# An antibody Fv against a Bosea DUF2384 protein

The site on this DUF2384 domain-containing protein from Bosea posed a problem of mixed chemistry. Its largely helical surface set glutamates, an aspartate and arginines among aromatic and aliphatic side chains, so a binder had to cover nonpolar patches without stranding nearby charges.

Target: MTEKFRHRSVVKNLSPEEAGQVILSIIEPRFASADVAYAWFRSEPLTGLSGRSALQLIAEGRAEAFLEYVEAIDAGVYA

Starting Fv: VH: EVQLVESGGGLVQPGGSLRLSCAASGFTFKYYSIHWVRQAPGKGLEWVARIRISNGNTRYADSVKGRFTISADTSKNTAYLQMNSLRAEDTAVYYCAKDLIVIDLGGMDVWGQGTLVTVSS VL: DIQMTQSPSSLSASVGDRVTITCRASQDLIDNGLNGLAWYQQKPGKAPKLLIYWASTLKSGVPSRFSGSGSGTDFTLTISSLQPEDFATYYCQQSYSDPFTFGQGTKVEIK

Predicted starting complex, target first:
């Protein structure tokens, strides 16, 4: 069973506040500081996701789609 | 279990000082902001201050700016409110609370039980 | 500072009634497509409890009889069928910008 499936399934059917905590724990280590991660989470438009930020996707109930996007980038699917 | 516990309230004379503590457990402290909110007897809620744990960034209500200092010790999972130059109008139950998500937009989901501060001659 | 005007200040209702409480902000609370507006319930001697955030998102564990609506400056909390445990004071709060101001509260009492 791949790590991708585990990561996506951990946010399935979570409330926005629960999903946000999980997503921040996954993405924060990728940034130089927590502040950079939080600003990105809150406001950075994701062109591959119609310009939505991570926060907006979570608010729309689309946390799983956000993680699929991240996992696709990590796997080099677009290479 | 996510928990916040306030302590340090008491009776103090006008012009005095007092330090409140907010001990946190059950969540990753650095991911959140801690707020102080007060409620005078029989009155509504008044936001006082906030600290973002990750970077130490602070904000204050105008009514307390220059007299109160919010701080945190991440090694102890504890936030503090240092209150100087206390006035009778500072008399209130003081609550600490954590924000819902590491951003400011979500409100405050977990609150302590409150600690009473009485400023009286 | 953003002023939050809540109405009514108090109301009397019976178990089973539909209750509405309104909250008006002195400016638009939308940031990144989300309303910075929360609703709290407070019972005497207790800390406030978060019910609703982002104007209309129900906090996990809160009963579905609570709902929030509105956007921008005008917001409503609705209790669809009032229960005995719902007699309390309710506050709105803007979470858009510091100072994160509260409405003055609405006390819901037994008729």
């Amino acid at each position: 069973m791949t790590e991708k499936f585990r990561h996506r399934s951990v946010v399935k059917n979570l409330s926005p506040e629960e999903a946000g905590q999980v997503i921040l724990s996954i993405i924060e280590p990728r940034f130089a500081s927590a502040d950079v991660a939080y600003a990105w989470f809150r406001s950075e438009p994701l062109t591959g996701l119609s310009g939505r930020s991570a926060l907006q996707l979570i608010a729309e109930g689309r946390a799983e789609a956000f993680l699929e996007y991240v996992e696709a980038i990590d796997a080099g699917v677009y290479a | 279990e996510v928990q916040l516990v306030e302590s340090g309230g008491g009776l103090v004379q006008p012009g005095g000082s007092l330090r409140l503590s907010c001990a946190a457990s059950g969540f990753t402290f650095k991911y959140y902001s801690i707020h102080w909110v007060r409620q005078a007897p029989g009155k509504g809620l008044e936001w006082v201050a906030r600290i973002r744990i990750s970077n130490g960034n602070t904000r204050y209500a105008d009514s307390v700016k220059g007299r109160f200092t919010i701080s945190a010790d991440t090694s102890k999972n504890t936030a503090y409110l240092q209150m100087n130059s206390l006035r009778a109008e500072d008399t209130a139950v003081y609550y600490c609370a954590k924000d819902l998500i590491v951003i400011d937009l979500g409100g405050m989901d977990v609150w302590g039980q409150g600690t009473l501060v009485t400023v009286s001659s | 500072d953003i002023q939050m005007t809540q109405s009514p200040s108090s109301l009397s209702a019976s178990v089973g009634d539909r209750v509405t409480i309104t909250c008006r902000a002195s400016q638009d609370l939308i940031d990144n497509g989300l309303n910075g507006l929360a609703w709290y319930q407070q019972k005497p001697g207790k800390a406030p409890k978060l019910l609703i955030y982002w104007a209309s998102t129900l906090k996990s564990g809160v009963p579905s009889r609570f709902s929030g609506s509105g956007s921008g400056t005008d917001f409503t909390l609705t209790i669809s069928s009032l229960q005995p445990e719902d007699f309390a004071t309710y506050y709105c709060q803007q979470s858009y910008s510091d100072p994160f101001t509260f409405g003055q509260g609405t006390k819901v009492e037994i008729k």

All structures and outcomes were computed, with each effect judged by comparing predicted interfaces, and none was measured. HC and LC mark the binder's heavy and light chains, numbered sequentially rather than by an antibody scheme, and unprefixed residues belong to the target. Each trial was built on and compared with the reference, the best design up to that point.

## CDR-L1, CDR-H1 and their neighbours

Trial 1 made LC L34→A/N35→S in CDR-L1. The leucine had rested against L55 and A59, while the asparagine had no consistent partner. The variant looked like a far worse binder in prediction. It could not be placed reliably, perhaps because alanine left that nonpolar patch uncovered, although the serine may have contributed.

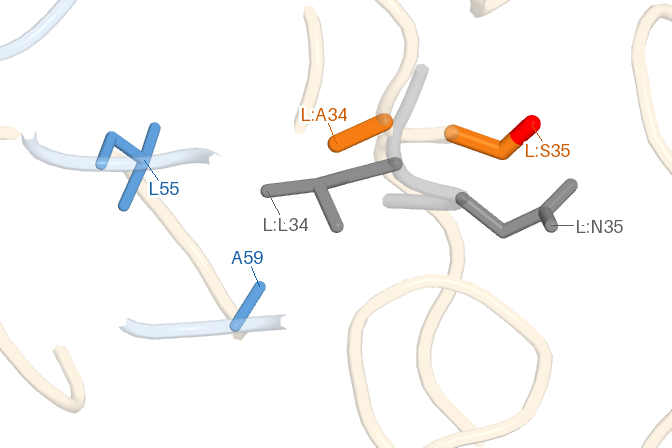
LC L34→A/N35→S near L55 and A59, with old side chains gray, new ones orange and target residues blue. The close-ups each come from a single predicted structure, whose polar contacts are dashed; the discussion ignores those that don't recur across predictions.

Trial 2 tried HC Y31→K/Y32→L in CDR-H1, where the first tyrosine had lain against S25 and E28 and the second had hydrogen-bonded to Q21. In silico, it was a wash. The lysine only grazed the target, the leucine found no lasting contact, and the HC K30 salt bridge to E28 disappeared. New packing of HC I103 on F41 may have compensated.

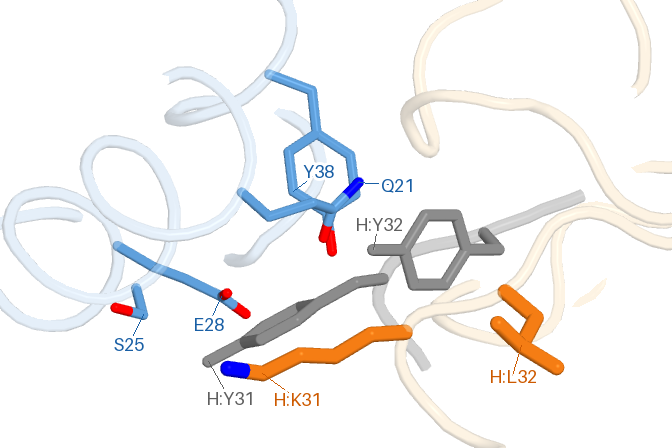
HC Y31→K/Y32→L with Q21, S25, E28 and Y38.

Trial 3 combined LC L34→V/K59→E, shortening the residue on L55 and A59 and reversing the charge of a CDR-L2 lysine paired with E17. Bearing these swaps, the Fv was predicted to bind far less strongly. No dependable complex emerged. Repulsion between the new glutamate and E17 was a plausible cause.

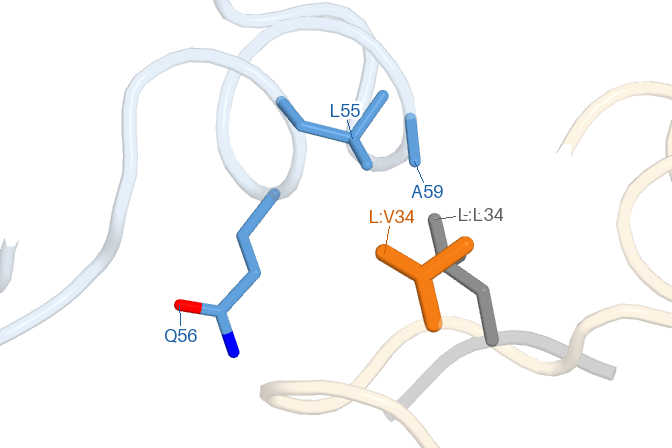
LC L34→V with L55, Q56 and A59.

Trial 4 made HC Y32→F/V102→P, altering the hydrogen-bonding partner of Q21 and a CDR-H3 valine that touched Y38. According to the model, binding was essentially unaffected. Phenylalanine kept the packing on Q21 without the hydrogen bond, and proline reached both L24 and Y38. HC Y31 gained a backbone hydrogen bond to Y38 while HC K30 let go of E28, so gains and losses may have cancelled.

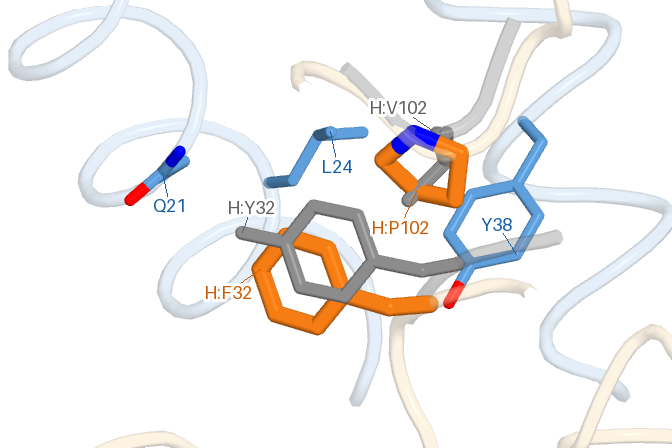
HC Y32→F/V102→P with Q21, L24 and Y38.

Trial 5 paired HC Y31→S with LC L34→V, shrinking the side chains on S25 and E28 and on L55 and A59. The modelled variant looked neither better nor worse. Serine made a backbone hydrogen bond to Q21, valine touched L55 and Q56, and HC R52 and HC N57 picked up D35 as some other contacts lapsed. Valine was therefore tolerable here, which cast suspicion on LC K59→E in trial 3.

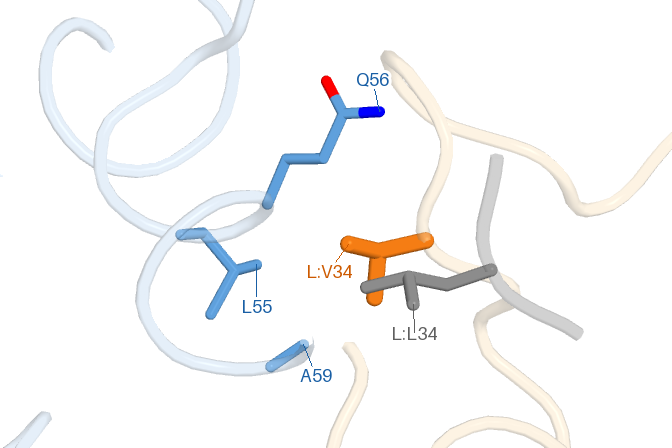
LC L34→V beside L55, Q56 and A59.

## E17 and the surface around L55

Trial 6 made HC L100→F and LC Y53→P. The CDR-H3 leucine had leaned on E17, and the framework tyrosine had hydrogen-bonded to both its side chain and its backbone. The computed result was a severe downgrade, with no trustworthy binding position. Proline could supply neither bond and might have distorted the framework, while phenylalanine might have crowded E17.

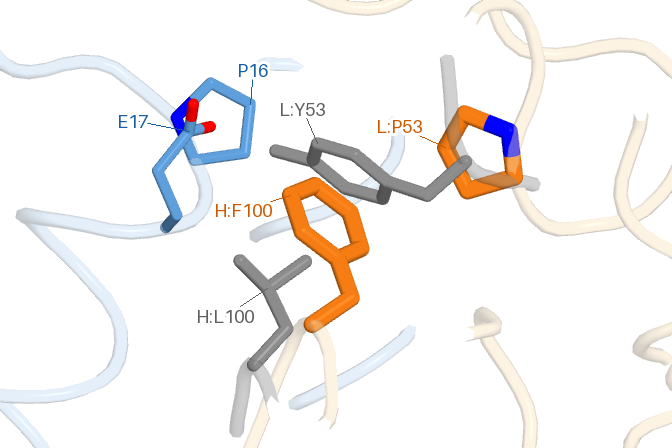
HC L100→F and LC Y53→P with P16 and E17.

Trial 7 tried LC N32→G/K59→Q. The asparagine had hydrogen-bonded to S43 and made a backbone bond with Q56, and the lysine had formed a salt bridge with E17. The Fv was expected to bind much more weakly, and its placement became uncertain. Glycine may have loosened CDR-L1 just as glutamine removed a favourable charge, but the effects were not separated.

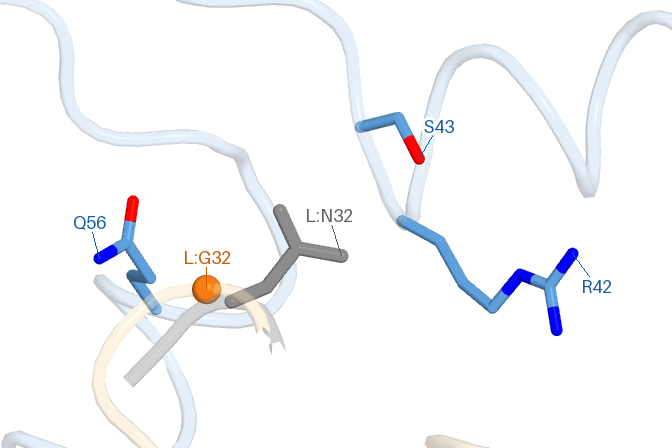
LC N32→G with R42, S43 and Q56.

Trial 8 made the lone swap LC L34→E, at the contact with L55 and A59. The model showed a steep decrease in binding and settled on no convincing complex. This time one position was responsible. A carboxylate pressed against these side chains would probably shed water without gaining a polar partner.

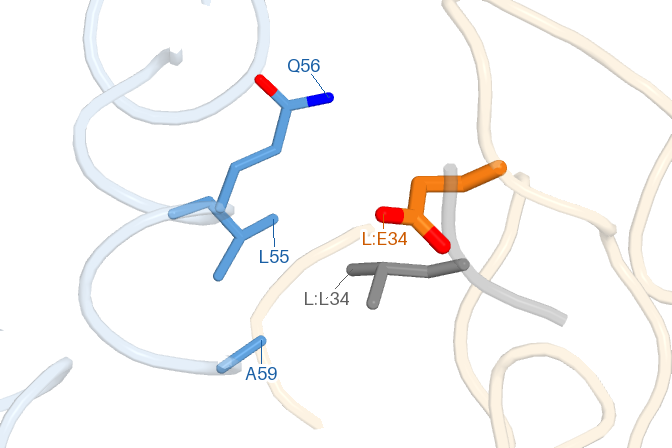
LC L34→E with L55, Q56 and A59.

Trial 9 changed only HC L100→V, whose leucine had packed against E17. The variant looked like a better binder in prediction and became the reference. Valine kept that contact, and HC Y31 gained packing on Q21. The shorter, β-branched side chain may have seated CDR-H3 more comfortably, though the contacts said little about why.

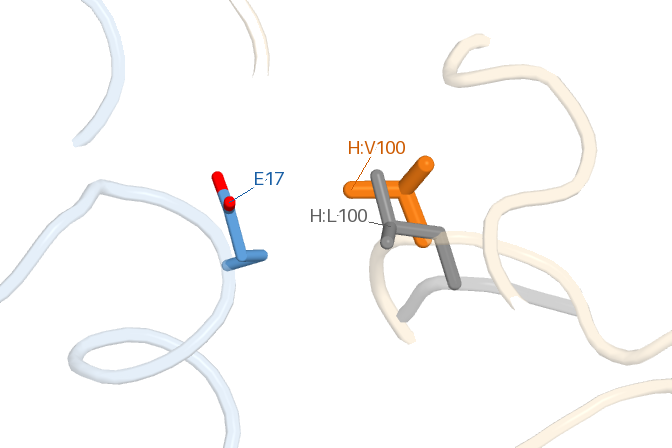
HC L100→V with E17.

## R42 and the surrounding loops

Trial 10 combined HC I103→S with LC N32→L. In the new reference, the isoleucine had touched R42, and the asparagine had contacted S43 and Q56. In silico this was an upgrade, and both swaps were carried forward. Serine only brushed Y38, R42 and L55, while leucine lay against R42 and Q56 and kept the backbone bond to Q56. Serine may have made room for leucine along the arginine's aliphatic stem, but neither was tested alone. HC R52 also met Y38, and the gain came despite LC K59 losing E17.

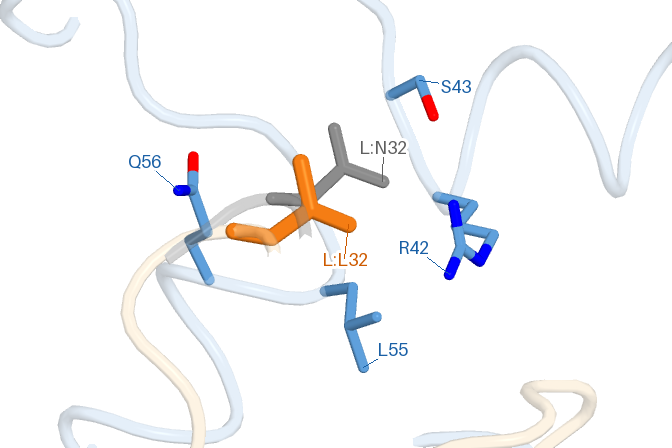
LC N32→L with R42, S43, L55 and Q56.

Trial 11 made HC S54→T/S103→Y. The first serine, in CDR-H2, had touched A34 and hydrogen-bonded to D35, and the second had made only glancing contacts. Predicted binding strength was about unchanged. Threonine preserved the serine's interactions, as its hydroxyl would suggest, and tyrosine packed on Y38 with no evident net benefit.

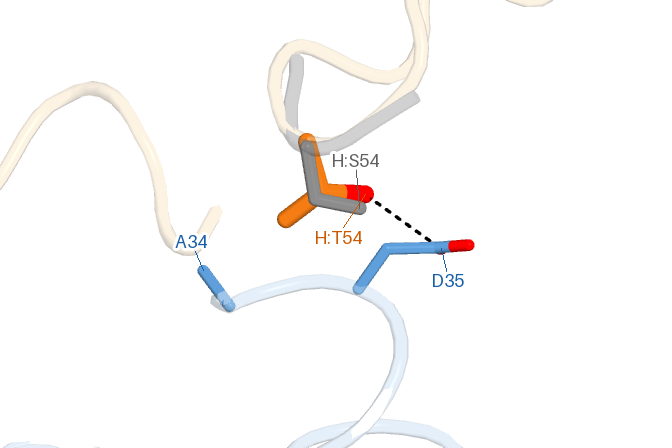
HC S54→T with A34 and D35.

Trial 12 tried HC S103→A and LC Y53→G, replacing the lightly engaged serine and the tyrosine bonded to E17. According to the model, binding fell sharply, leaving no credible arrangement. Removing the tyrosine's ring and hydroxyl seemed the likelier cause, echoing trial 6, though both trials carried a second swap.

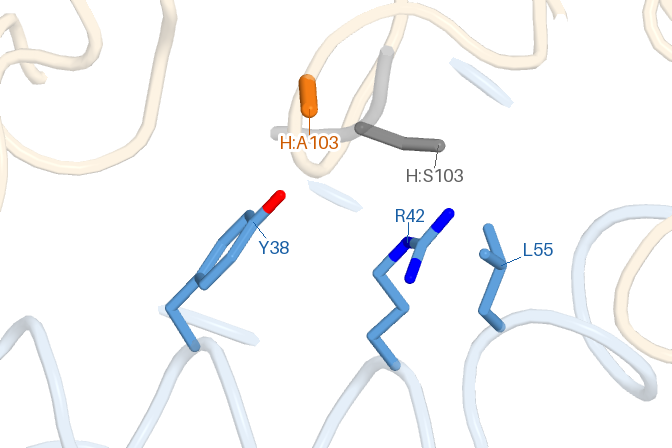
HC S103→A with Y38, R42 and L55.

Trial 13 made HC L105→K and LC D31→P. The CDR-H3 leucine had skimmed R42, and the CDR-L1 aspartate had formed a salt bridge with it. The variant looked like a much poorer binder, with no reliable predicted placement. The swaps took a negative charge away from the arginine and put a positive one nearby, and proline may also have reshaped the loop.

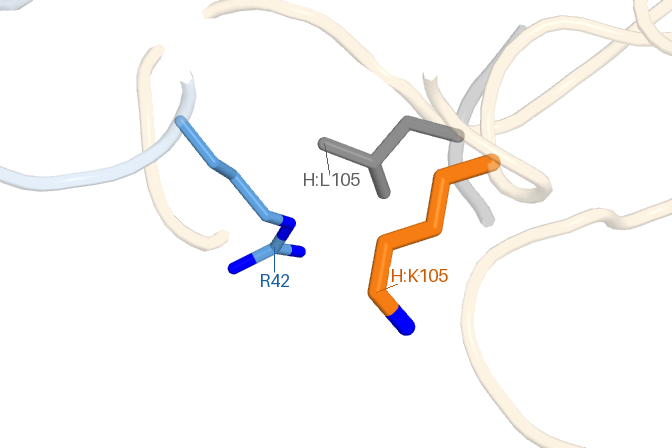
HC L105→K near R42, with the variant overlaid on the earlier design's pose.

Trial 14 combined HC K30→P with LC L34→Y, at the salt bridge to E28 and the contact with L55 and A59. The computed outcome was a large downgrade, and the binding mode was unresolved. That bridge had lapsed without net cost in trials 2, 4 and 5, so an oversized tyrosine or a proline-distorted CDR-H1 seemed more likely.

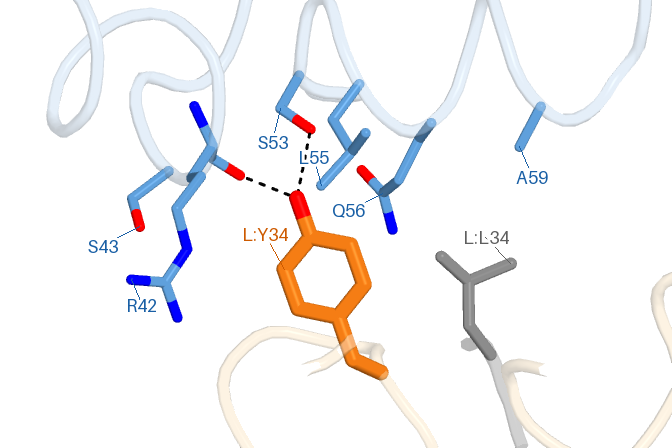
LC L34→Y with R42, S43, S53, L55, Q56 and A59.

## Y38 and the polar rim

Trial 15 made HC V102→P and LC G33→D. The valine had packed on L24 and Y38, with a backbone hydrogen bond to the latter, and the glycine had scarcely reached Q56. With these swaps the Fv was predicted to bind more strongly, and it became the reference. Proline kept the packing, and aspartate formed a salt bridge with target R52. HC S103 gained a backbone bond to R42 and LC K59 regained E17, while HC S54 lost its bond to D35. Since the proline had been part of a neutral pair in trial 4, the new charge pair was an attractive but unproven explanation.

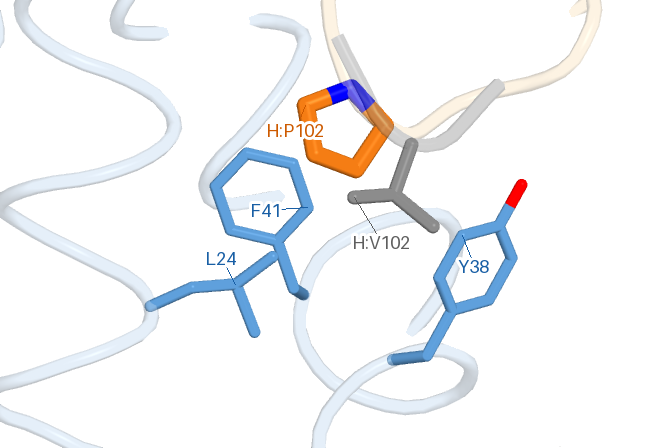
HC V102→P with L24, Y38 and F41.

Trial 16 tried HC Y32→K/S54→M, where tyrosine had hydrogen-bonded to Q21 and serine had sat against A34 and D35. According to the model, binding decreased. Lysine hardly reached E17 or Q21, and methionine lay instead against L24, E28, A37 and Y38. Backbone bonds from HC S103 to Y38 and LC S60 to E17 vanished, suggesting that the Fv had shifted. Earlier variants had tolerated losing this tyrosine, so the lysine's charge or the methionine's bulk may have mattered more.

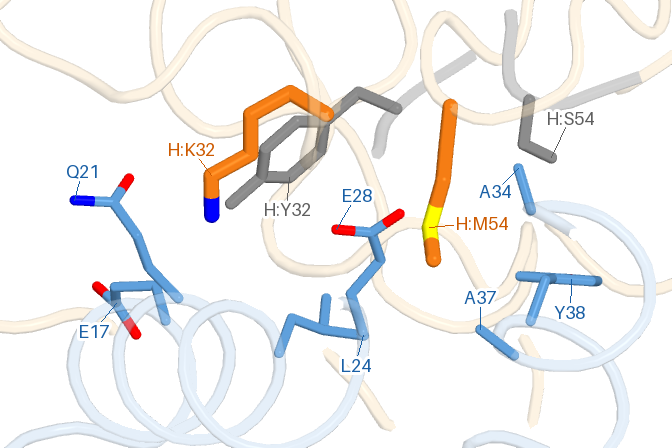
HC Y32→K/S54→M with E17, Q21, L24, E28, A34, A37 and Y38.

## What the site wants

The best design came from trial 15 and carried HC L100→V/V102→P/I103→S and LC N32→L/G33→D. Its interface was confidently modelled, and it was predicted to bind far better than the starting Fv.

Final Fv: VH: EVQLVESGGGLVQPGGSLRLSCAASGFTFKYYSIHWVRQAPGKGLEWVARIRISNGNTRYADSVKGRFTISADTSKNTAYLQMNSLRAEDTAVYYCAKDVIPSDLGGMDVWGQGTLVTVSS VL: DIQMTQSPSSLSASVGDRVTITCRASQDLIDLDLNGLAWYQQKPGKAPKLLIYWASTLKSGVPSRFSGSGSGTDFTLTISSLQPEDFATYYCQQSYSDPFTFGQGTKVEIK

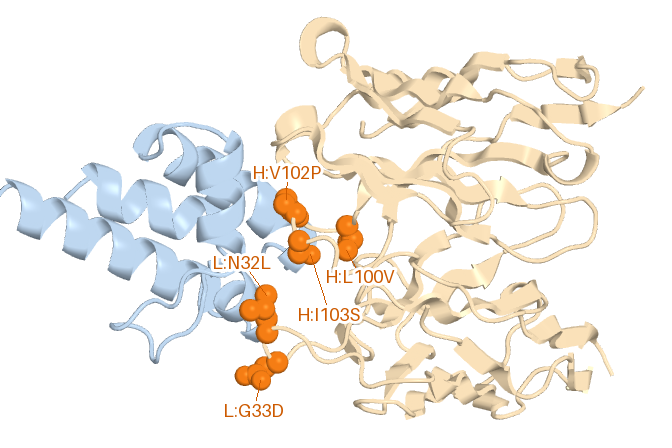
The whole final complex, with the target pale blue, the binder pale orange and side chains that differ from the start as orange spheres.

The predictions favoured compact nonpolar contacts surrounded by matched polar groups. L55 and A59 suited a mid-sized aliphatic residue at LC position 34, beside LC W54. In CDR-H3, HC V100 fitted against E17, HC I101 covered F41, and HC P102 met L24 and Y38. Around them, E17 was held by LC Y53, LC K59 and LC S60, R42 by LC D31 and LC L32, and target R52 by LC D33. CDR-H1 and HC position 103 were more forgiving, and HC position 54 accepted either small hydroxyl side chain.

The clearest thing to avoid was a carboxylate at LC position 34. Paired swaps also argued, less directly, against alanine or tyrosine there, against removing LC Y53 or the charge of LC K59, and against making the surroundings of R42 more positive.